Mutating a nanobody against PyrR

The surface this binder covers is made of helices, a short stretch of strand and the neighbouring loops. It belongs to the bifunctional protein PyrR from the Terrabacteria group.

The target sequence is: MNIIMDENAINRALTRMAHEIIERNNGLNRVILLGIETRGATLAFRLANIIESIEKVKVPVASLDVSYWRDDVDVKQQAMRLPLSVQDRIVVLVDDVLFKGRTVRAAMDGIVYNGRPGAIQLATLVDRGHREFPIRADFVGKNIPTALSETVKVHLVENDNEECVILSK

The starting binder, a 118-residue nanobody, is: QVQLVESGGGLVQAGGSLRLSCAASGSSSRPSLMGWYRQAPGKQRDFLAVITYLGWTRYADSVKGRFTISRDNAKNTAYLQMNSLKVEDTAVYYCAATDDSYRGLRYWGQGTQVTVSS

In silico complex, binder last:
Amino acid sequence: MNIIMDENAINRALTRMAHEIIERNNGLNRVILLGIETRGATLAFRLANIIESIEKVKVPVASLDVSYWRDDVDVKQQAMRLPLSVQDRIVVLVDDVLFKGRTVRAAMDGIVYNGRPGAIQLATLVDRGHREFPIRADFVGKNIPTALSETVKVHLVENDNEECVILSK
Amino acid sequence: QVQLVESGGGLVQAGGSLRLSCAASGSSSRPSLMGWYRQAPGKQRDFLAVITYLGWTRYADSVKGRFTISRDNAKNTAYLQMNSLKVEDTAVYYCAATDDSYRGLRYWGQGTQVTVSS
């Protein structure tokens, strides 16, 4: 088990990503953050908080649950409903680890269910590579090429009572 | 540094309501992100809710619809309104907060006991 990001590295990465989101979009007009449950949502709320601190502007933020532990139509529809409009917005989708891209594709289905965004951008704390879909993150905390047998786990104090990114074989 | 003091815990019958308060203090900062957690005996600490300085909220599925987090920024205080309480909500409830360095939730109160009786 190897710690590849400590608390300070995570904070610096999120702060840099917040600045990059603001710069890429020439401000925050029409920007909303959408975090993929569980840890992507934690990161999205932190990013919204950091952006508010930088720009003194409230950024809409919500979460989307794409974990389908049951193939139940009612559960899927409920998980994809959002309390905010994506119509004509710049949606910054936030996840903790980008691996094969399957989670991101499912989240894009959720966005489309809720409306027609003007753009979708992707932010991830860790990019492992090994994508199975042509999906690339627009904002990356750290690129960590790994072997397929290795795992990357993001631990956030809100969910895990500790703050680090761990690489395990 | 941020110091957090919870209040409002106690004994309540199932189906009842309680409102918890968390007053934050510190020399020169106001916490941006505040949240509530709980820990039942023998269990891990569970996330309940979090609120940003400007009012965006997120809830654990287990309490969505029953619990409401809010804050009063003039008083540096977060609240947790708990409705339709169940015996399984019995736990020590903790307030958590960030400081102004944009770190995650790092500061914790000492907790307040909530006991829900049948």
């Amino acid at each position: 088990m190897n710690i590849i990001m400590d608390e300070n590295a995570i904070n610096r990465a999120l702060t840099r990503m917040a600045h990059e989101i603001i710069e890429r979009n020439n401000g925050l007009n029409r920007v909303i953050l959408l975090g993929i449950e569980t840890r992507g949502a934690t990161l999205a709320f932190r990013l919204a908080n950091i952006i508010e601190s930088i720009e003194k502007v409230k950024v809409p933020v919500a979460s989307l649950d794409v974990s389908y532990w049951r193939d139940d139509v009612d559960v899927k529809q409920q998980a994809m409903r959002l309390p905010l409009s994506v119509q004509d917005r710049i949606v910054v989708l936030v996840d903790d680890v980008l691996f094969k891209g399957r989670t991101v594709r499912a989240a894009m289905d959720g966005i489309v269910y809720n409306g027609r965004p003007g753009a979708i951008q992707l932010a991830t704390l860790v990019d492992r590579g090994h994508r199975e879909f042509p999906i690339r993150a627009d904002f990356v905390g750290k690129n960590i090429p790994t072997a397929l047998s290795e795992t990357v786990k993001v631990h956030l104090v809100e969910n895990d009572n500790e703050e680090c990114v761990i690489l395990s074989k | 540094q941020v110091q957090l003091v919870e209040s409002g815990g106690g004994l309540v019958q199932a189906g009842g309501s309680l409102r918890l308060s968390c007053a934050a203090s510190g020399s020169s900062s106001r916490p941006s992100l505040m949240g509530w957690y709980r820990q039942a005996p023998g269990k891990q600490r569970d996330f309940l809710a979090v609120i940003t300085y400007l009012g965006w909220t997120r809830y654990a599925d287990s309490v969505k619809g029953r619990f409401t987090i809010s804050r009063d920024n003039a008083k540096n205080t977060a609240y947790l309104q708990m409705n339709s309480l169940k015996v399984e909500d019995t736990a020590v409830y903790y307030c958590a907060a960030t400081d102004d360095s944009y770190r995650g939730l790092r500061y914790w109160g000492q907790g307040t006991q909530v006991t829900v009786s049948s």

Residues are numbered sequentially along each chain, not by an antibody scheme. Every structure and outcome here is a computed prediction, not a laboratory measurement. Each design is compared with the template, the best design so far. At first that is the starting nanobody, which cannot be placed reliably on the target.

Q: Which binds more tightly, the template or a design with Y to R at position 53 and R to N at position 58?

A: The template is predicted to. Both mutations lie in CDR2, the second binding loop, but neither molecule has a dependable pose, so no contacts explain the difference.

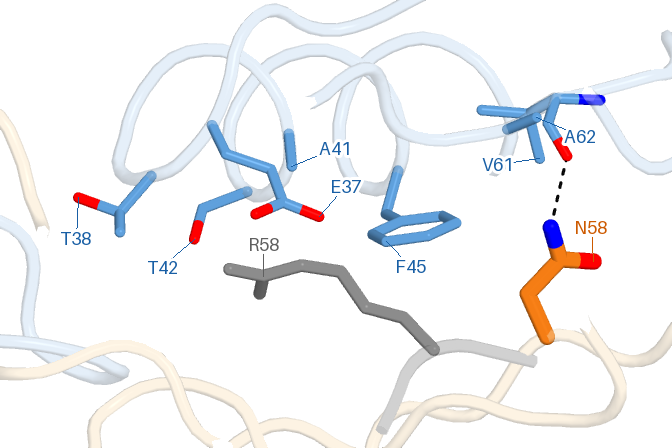
R to N at position 58, with the old side chain in gray, the new in orange, and target residues including E37, T42 and F45 in blue. In every panel, a dashed line is a polar contact in that particular model; a bond that most other predictions lack is treated as absent in the text.

Q: Imagine G to L at position 55 and L to M at position 105. How would affinity compare?

A: Predicted affinity is lower. These CDR2 and CDR3 mutations leave the binder's placement uncertain, and the cause is unclear.

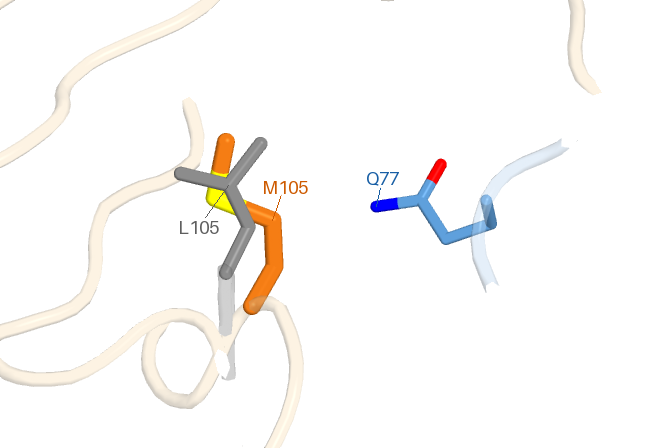
L to M at position 105, with target Q77.

Q: Would you expect S to T at position 32 and L to S at position 33 to loosen the hold?

A: Yes, the modelled hold loosens. CDR1 gains a methyl group and loses a hydrophobic side chain, but again there are no trustworthy contacts to interpret.

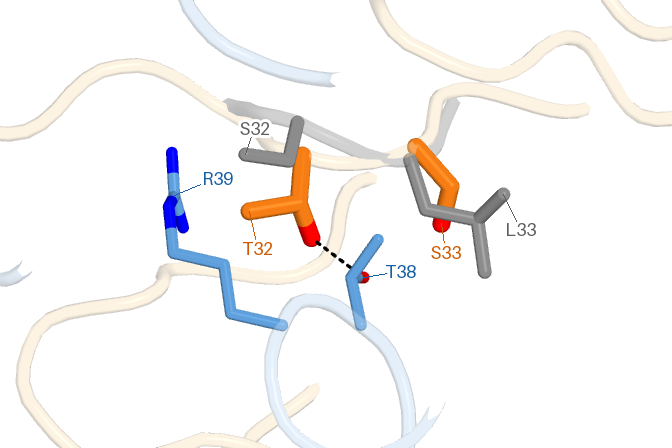
S to T at position 32 and L to S at position 33, with target T38 and R39.

Q: Tell me plainly, do S to P at position 101 and R to P at position 103 help or harm binding?

A: They help, in the prediction, and this design becomes the template. The binder now has a credible pose, in which P103 of CDR3 rests against target N11, L14, R46 and I50, while P101 makes no consistent contact. Proline restricts the backbone, so the pair may steady the loop.

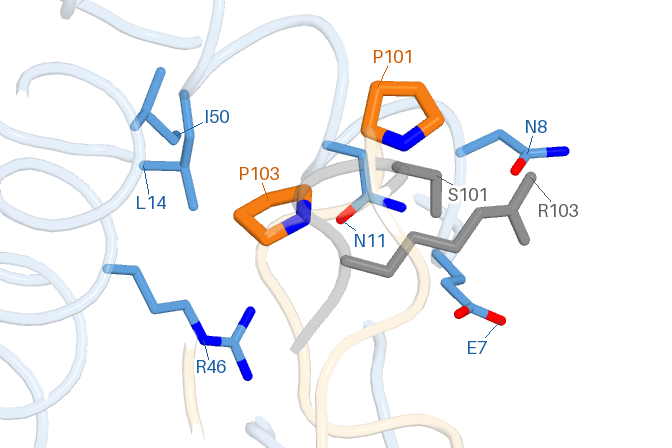
S to P at position 101 and R to P at position 103, with target N11, L14, R46 and I50.

Q: True or false: a design with T to V at position 52 and R to K at position 58 binds less tightly than the template.

A: True, predicted binding is far weaker, and the pose becomes uncertain. In the template, binder T52 touches target N49 and hydrogen-bonds to E52. Binder R58 forms a salt bridge with target E37, hydrogen-bonds to T42 and lies against A41 and F45. Valine lacks threonine's hydroxyl and lysine lacks arginine's broad, flat tip; either could matter.

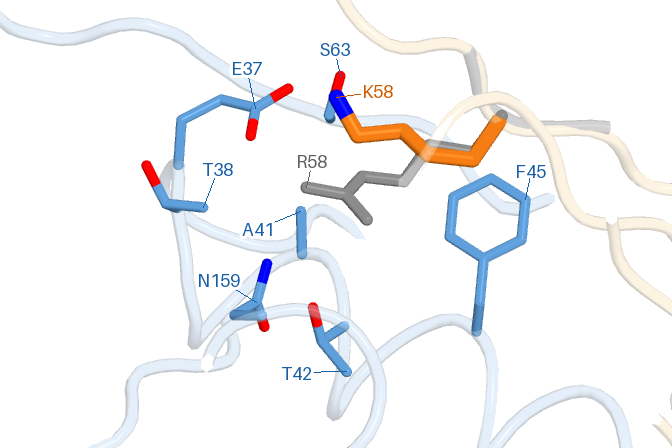
R to K at position 58, with target E37, A41, T42 and F45.

Q: Compare the template with a design carrying G to S at position 55 and R to K at position 58. Which binds more tightly?

A: The template, by a wide computed margin. Binder G55 only grazes target K58, and the new design has no reliable pose. Lysine at 58 is a recurring suspect, although serine could also disturb a turn that needs glycine's flexibility.

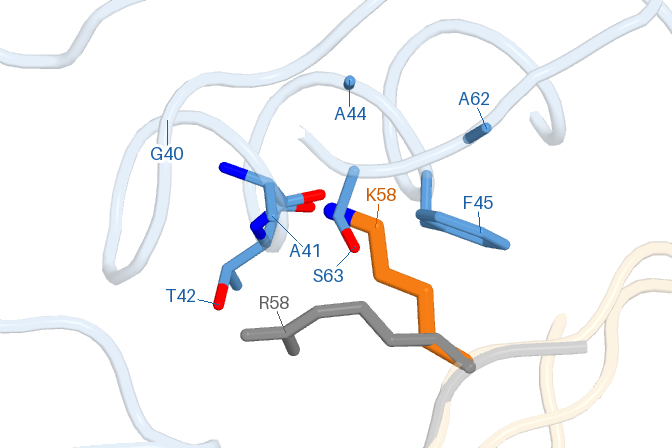
R to K at position 58, with target A41, T42, F45 and S63.

Q: Picture L to E at position 54 and Y to F at position 102. What happens to affinity?

A: Predicted affinity falls sharply, and no clear pose remains. In the template, binder L54 nestles against target E52, V57 and K58, with backbone hydrogen bonds to E52 and K58, while binder Y102 just brushes target N8 and N11. A glutamate beside target E52 may be repelled.

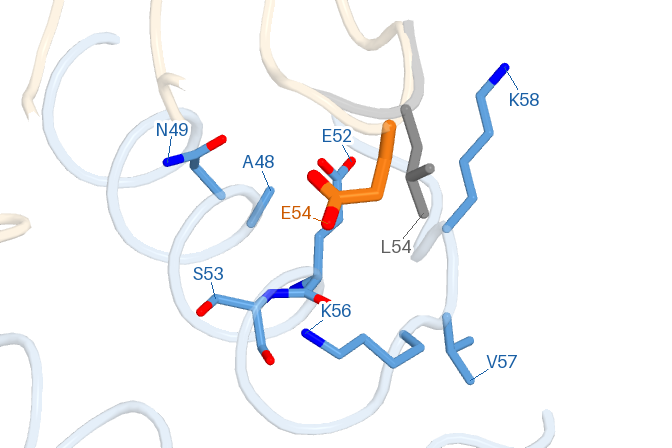
L to E at position 54, with target E52, V57 and K58.

Q: Would S to T at position 28 and G to T at position 104 loosen the hold?

A: No, the predicted hold tightens, and both mutations enter the template. Binder G104 scarcely reaches target N11 and R46, whereas T104 sits against target E7 and E163 and hydrogen-bonds to N11. Position 28 in CDR1 has no lasting contact either way, so T104 is the likelier contributor, though it is not tested alone.

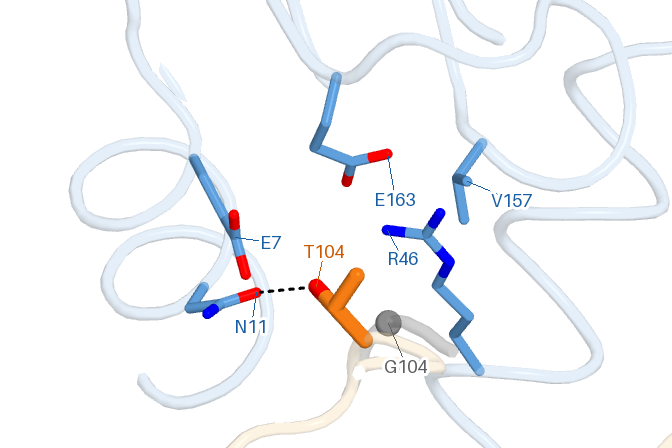
G to T at position 104, with target E7, N11 and E163.

Q: Do R to S at position 58 and R to Y at position 106 help or harm?

A: They harm predicted binding greatly, leaving the placement unresolved. Two salt bridges are given up, from binder R58 to target E37 and from binder R106 to target E7. Serine is also probably too small to cover target F45 as arginine does.

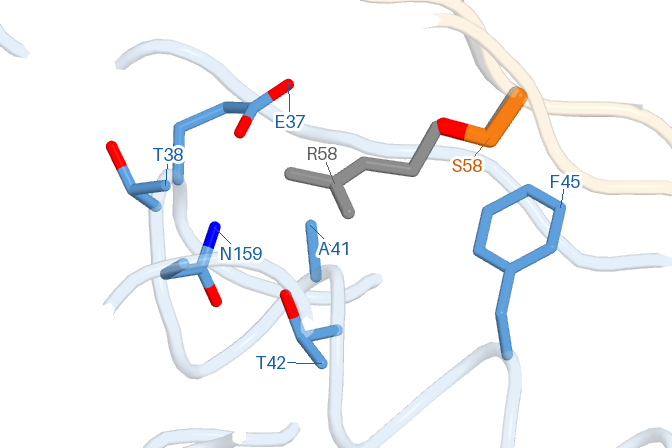
R to S at position 58, with target E37, T38, T42 and F45.

Q: True or false: T to R at position 52 with P to H at position 103 weakens binding.

A: True, modelled binding is much weaker, with no convincing pose. Arginine may be too long for the spot where binder T52 meets target N49 and E52. Histidine, meanwhile, replaces the rigid proline that leans on target N11 and I50.

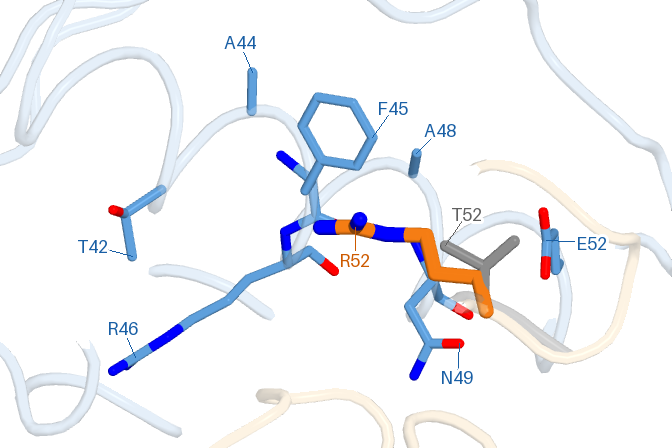
T to R at position 52, with target F45, N49 and E52.

Q: Which holds the target more tightly, the template or a design with L to H at position 54 and P to I at position 103?

A: The template is predicted to, by far. The new design cannot be placed with confidence. Histidine may fit less well than leucine against target E52, V57 and K58, or CDR3 may lose its shape without P103.

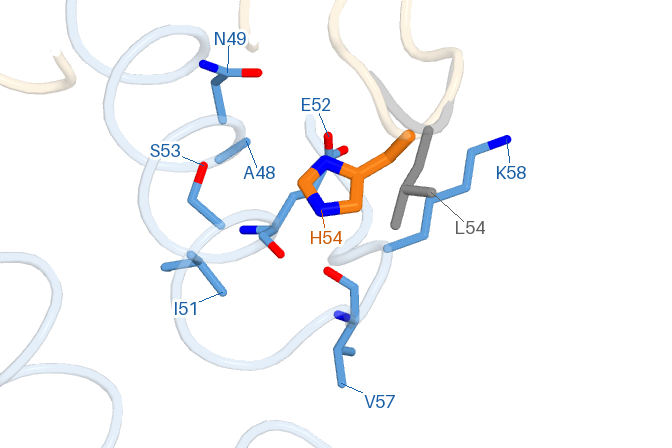
L to H at position 54, with target E52, V57 and K58.

Q: Imagine only W to T at position 56 and R to L at position 58. How would affinity compare?

A: Predicted affinity is far higher, and this design becomes the template. Binder W56 lies along target K58 through V61 and hydrogen-bonds to the V59 backbone; the smaller T56 touches target F45 and V61. Binder L58 gives up arginine's salt bridge and hydrogen bonds but packs against target T42 and F45, so those polar bonds are dispensable in this setting.

The pose also shifts. Binder L33 and V50 reach target F45, binder F47 replaces Y37 against target E158, and binder P103 leaves target N11 and I50. Together, the smaller side chains seem to let a hydrophobic cluster close around the target's F45 ring.

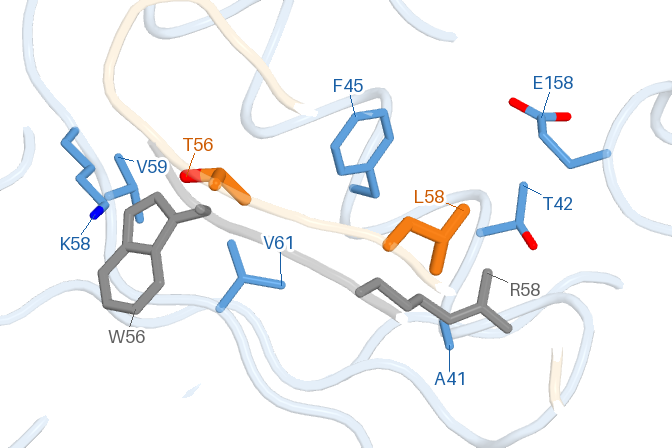
W to T at position 56 and R to L at position 58, with target T42, F45 and V61.

Q: Would you expect T to V at position 57 and L to S at position 58 to loosen the hold?

A: Yes, the computed hold loosens greatly. Binder position 57 only skims target F45 with either residue. S58 still meets target F45 but misses T42, and binder T56 loses target V61. A small polar serine probably leaves the cluster underfilled.

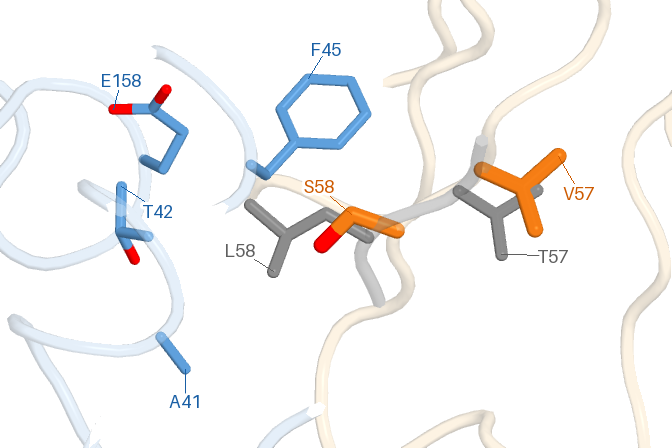
T to V at position 57 and L to S at position 58, with target T42 and F45.

Q: Plainly, does L to F at both positions 33 and 54 help or harm?

A: It harms predicted binding. Binder F33 keeps leucine's contacts with target F45 and N49. F54 trades target V57 for K56 and loses the backbone hydrogen bond to E52. Binder P103 regains target N11, but T56 slips off target F45. The larger rings may nudge CDR2 out of its fit.

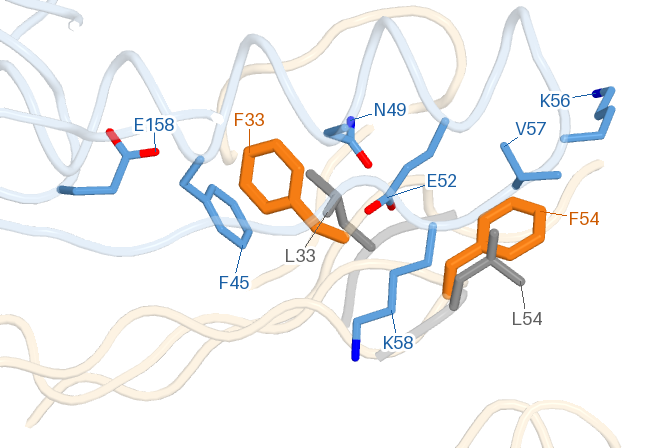
L to F at positions 33 and 54, with target F45, N49, E52 and K56.

Q: True or false: a design with L to K at position 54 and T to K at position 104 binds less tightly.

A: False; predicted binding is roughly equal, and the template stays. Binder K54 keeps leucine's contacts with target E52, V57 and K58, adding contact with K56 and a backbone hydrogen bond to K58. Its long hydrocarbon stem may stand in for leucine. Binder K104 hardly reaches target E7, to which T104 hydrogen-bonds in this template. The effects may cancel, or both may be small.

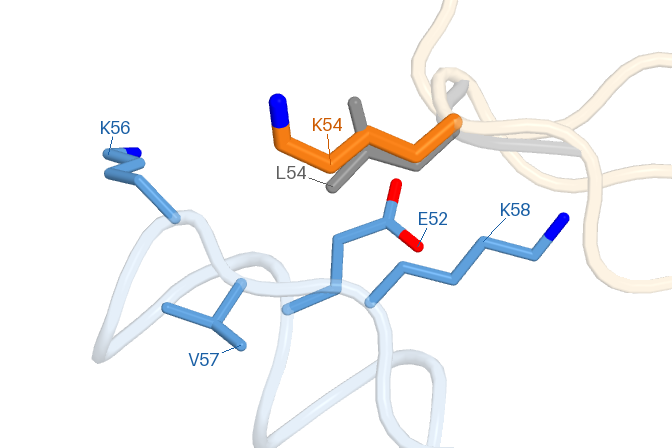
L to K at position 54, with target E52, K56, V57 and K58.

Q: Which binds more tightly, the template or a design with V to L at position 50 and T to R at position 52?

A: The template, by a large predicted margin. Binder V50 and T52 both touch target F45, and T52 also meets target N49 and hydrogen-bonds to E52. With the larger side chains no reliable pose emerges, perhaps because they crowd this patch.

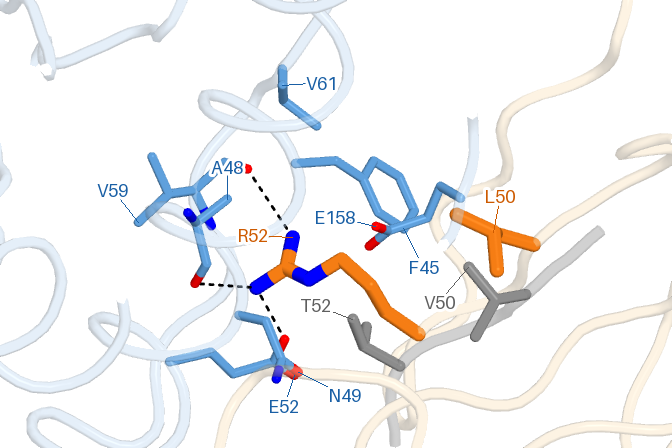
V to L at position 50 and T to R at position 52, with target F45, N49 and E52.

The best design overall carries T28, T56, L58, P101, P103 and T104. It has a confidently modelled interface and is predicted to bind far better than the starting nanobody.

Its sequence is: QVQLVESGGGLVQAGGSLRLSCAASGSTSRPSLMGWYRQAPGKQRDFLAVITYLGTTLYADSVKGRFTISRDNAKNTAYLQMNSLKVEDTAVYYCAATDDPYPTLRYWGQGTQVTVSS

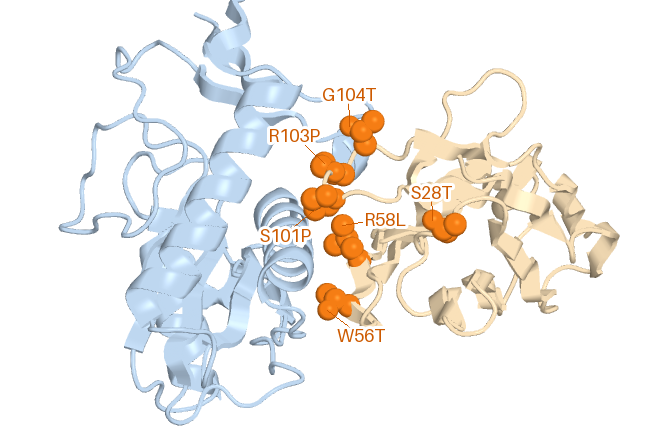
The whole final complex, with the target in pale blue, the binder in pale orange and the side chains that differ from the start as orange spheres.

What does this target want from a binder? The predictions favor modestly sized side chains around target F45, supplied by binder L33, V50, T52, T56 and L58, with the hydroxyl of T52 available to target E52. At binder position 54 they favor leucine against target E52, V57 and K58, and lysine appears tolerable.

In CDR3 they favor the proline pair and a small hydrogen-bonding residue at 104, with binder Y102, P103 and T104 meeting target N11, R46 and E7 respectively. The framework adds contacts that no mutation tests: binder Q44 and R45 hydrogen-bond to target N161, binder F47 rests on target E158, and binder K64 forms a salt bridge with target E37.

The predictions disfavor designs with valine or arginine at binder position 52, serine, lysine or asparagine at 58, glutamate or a ring at 54, or histidine or isoleucine in place of P103. Because the mutations all come in pairs, each single-position preference remains an inference.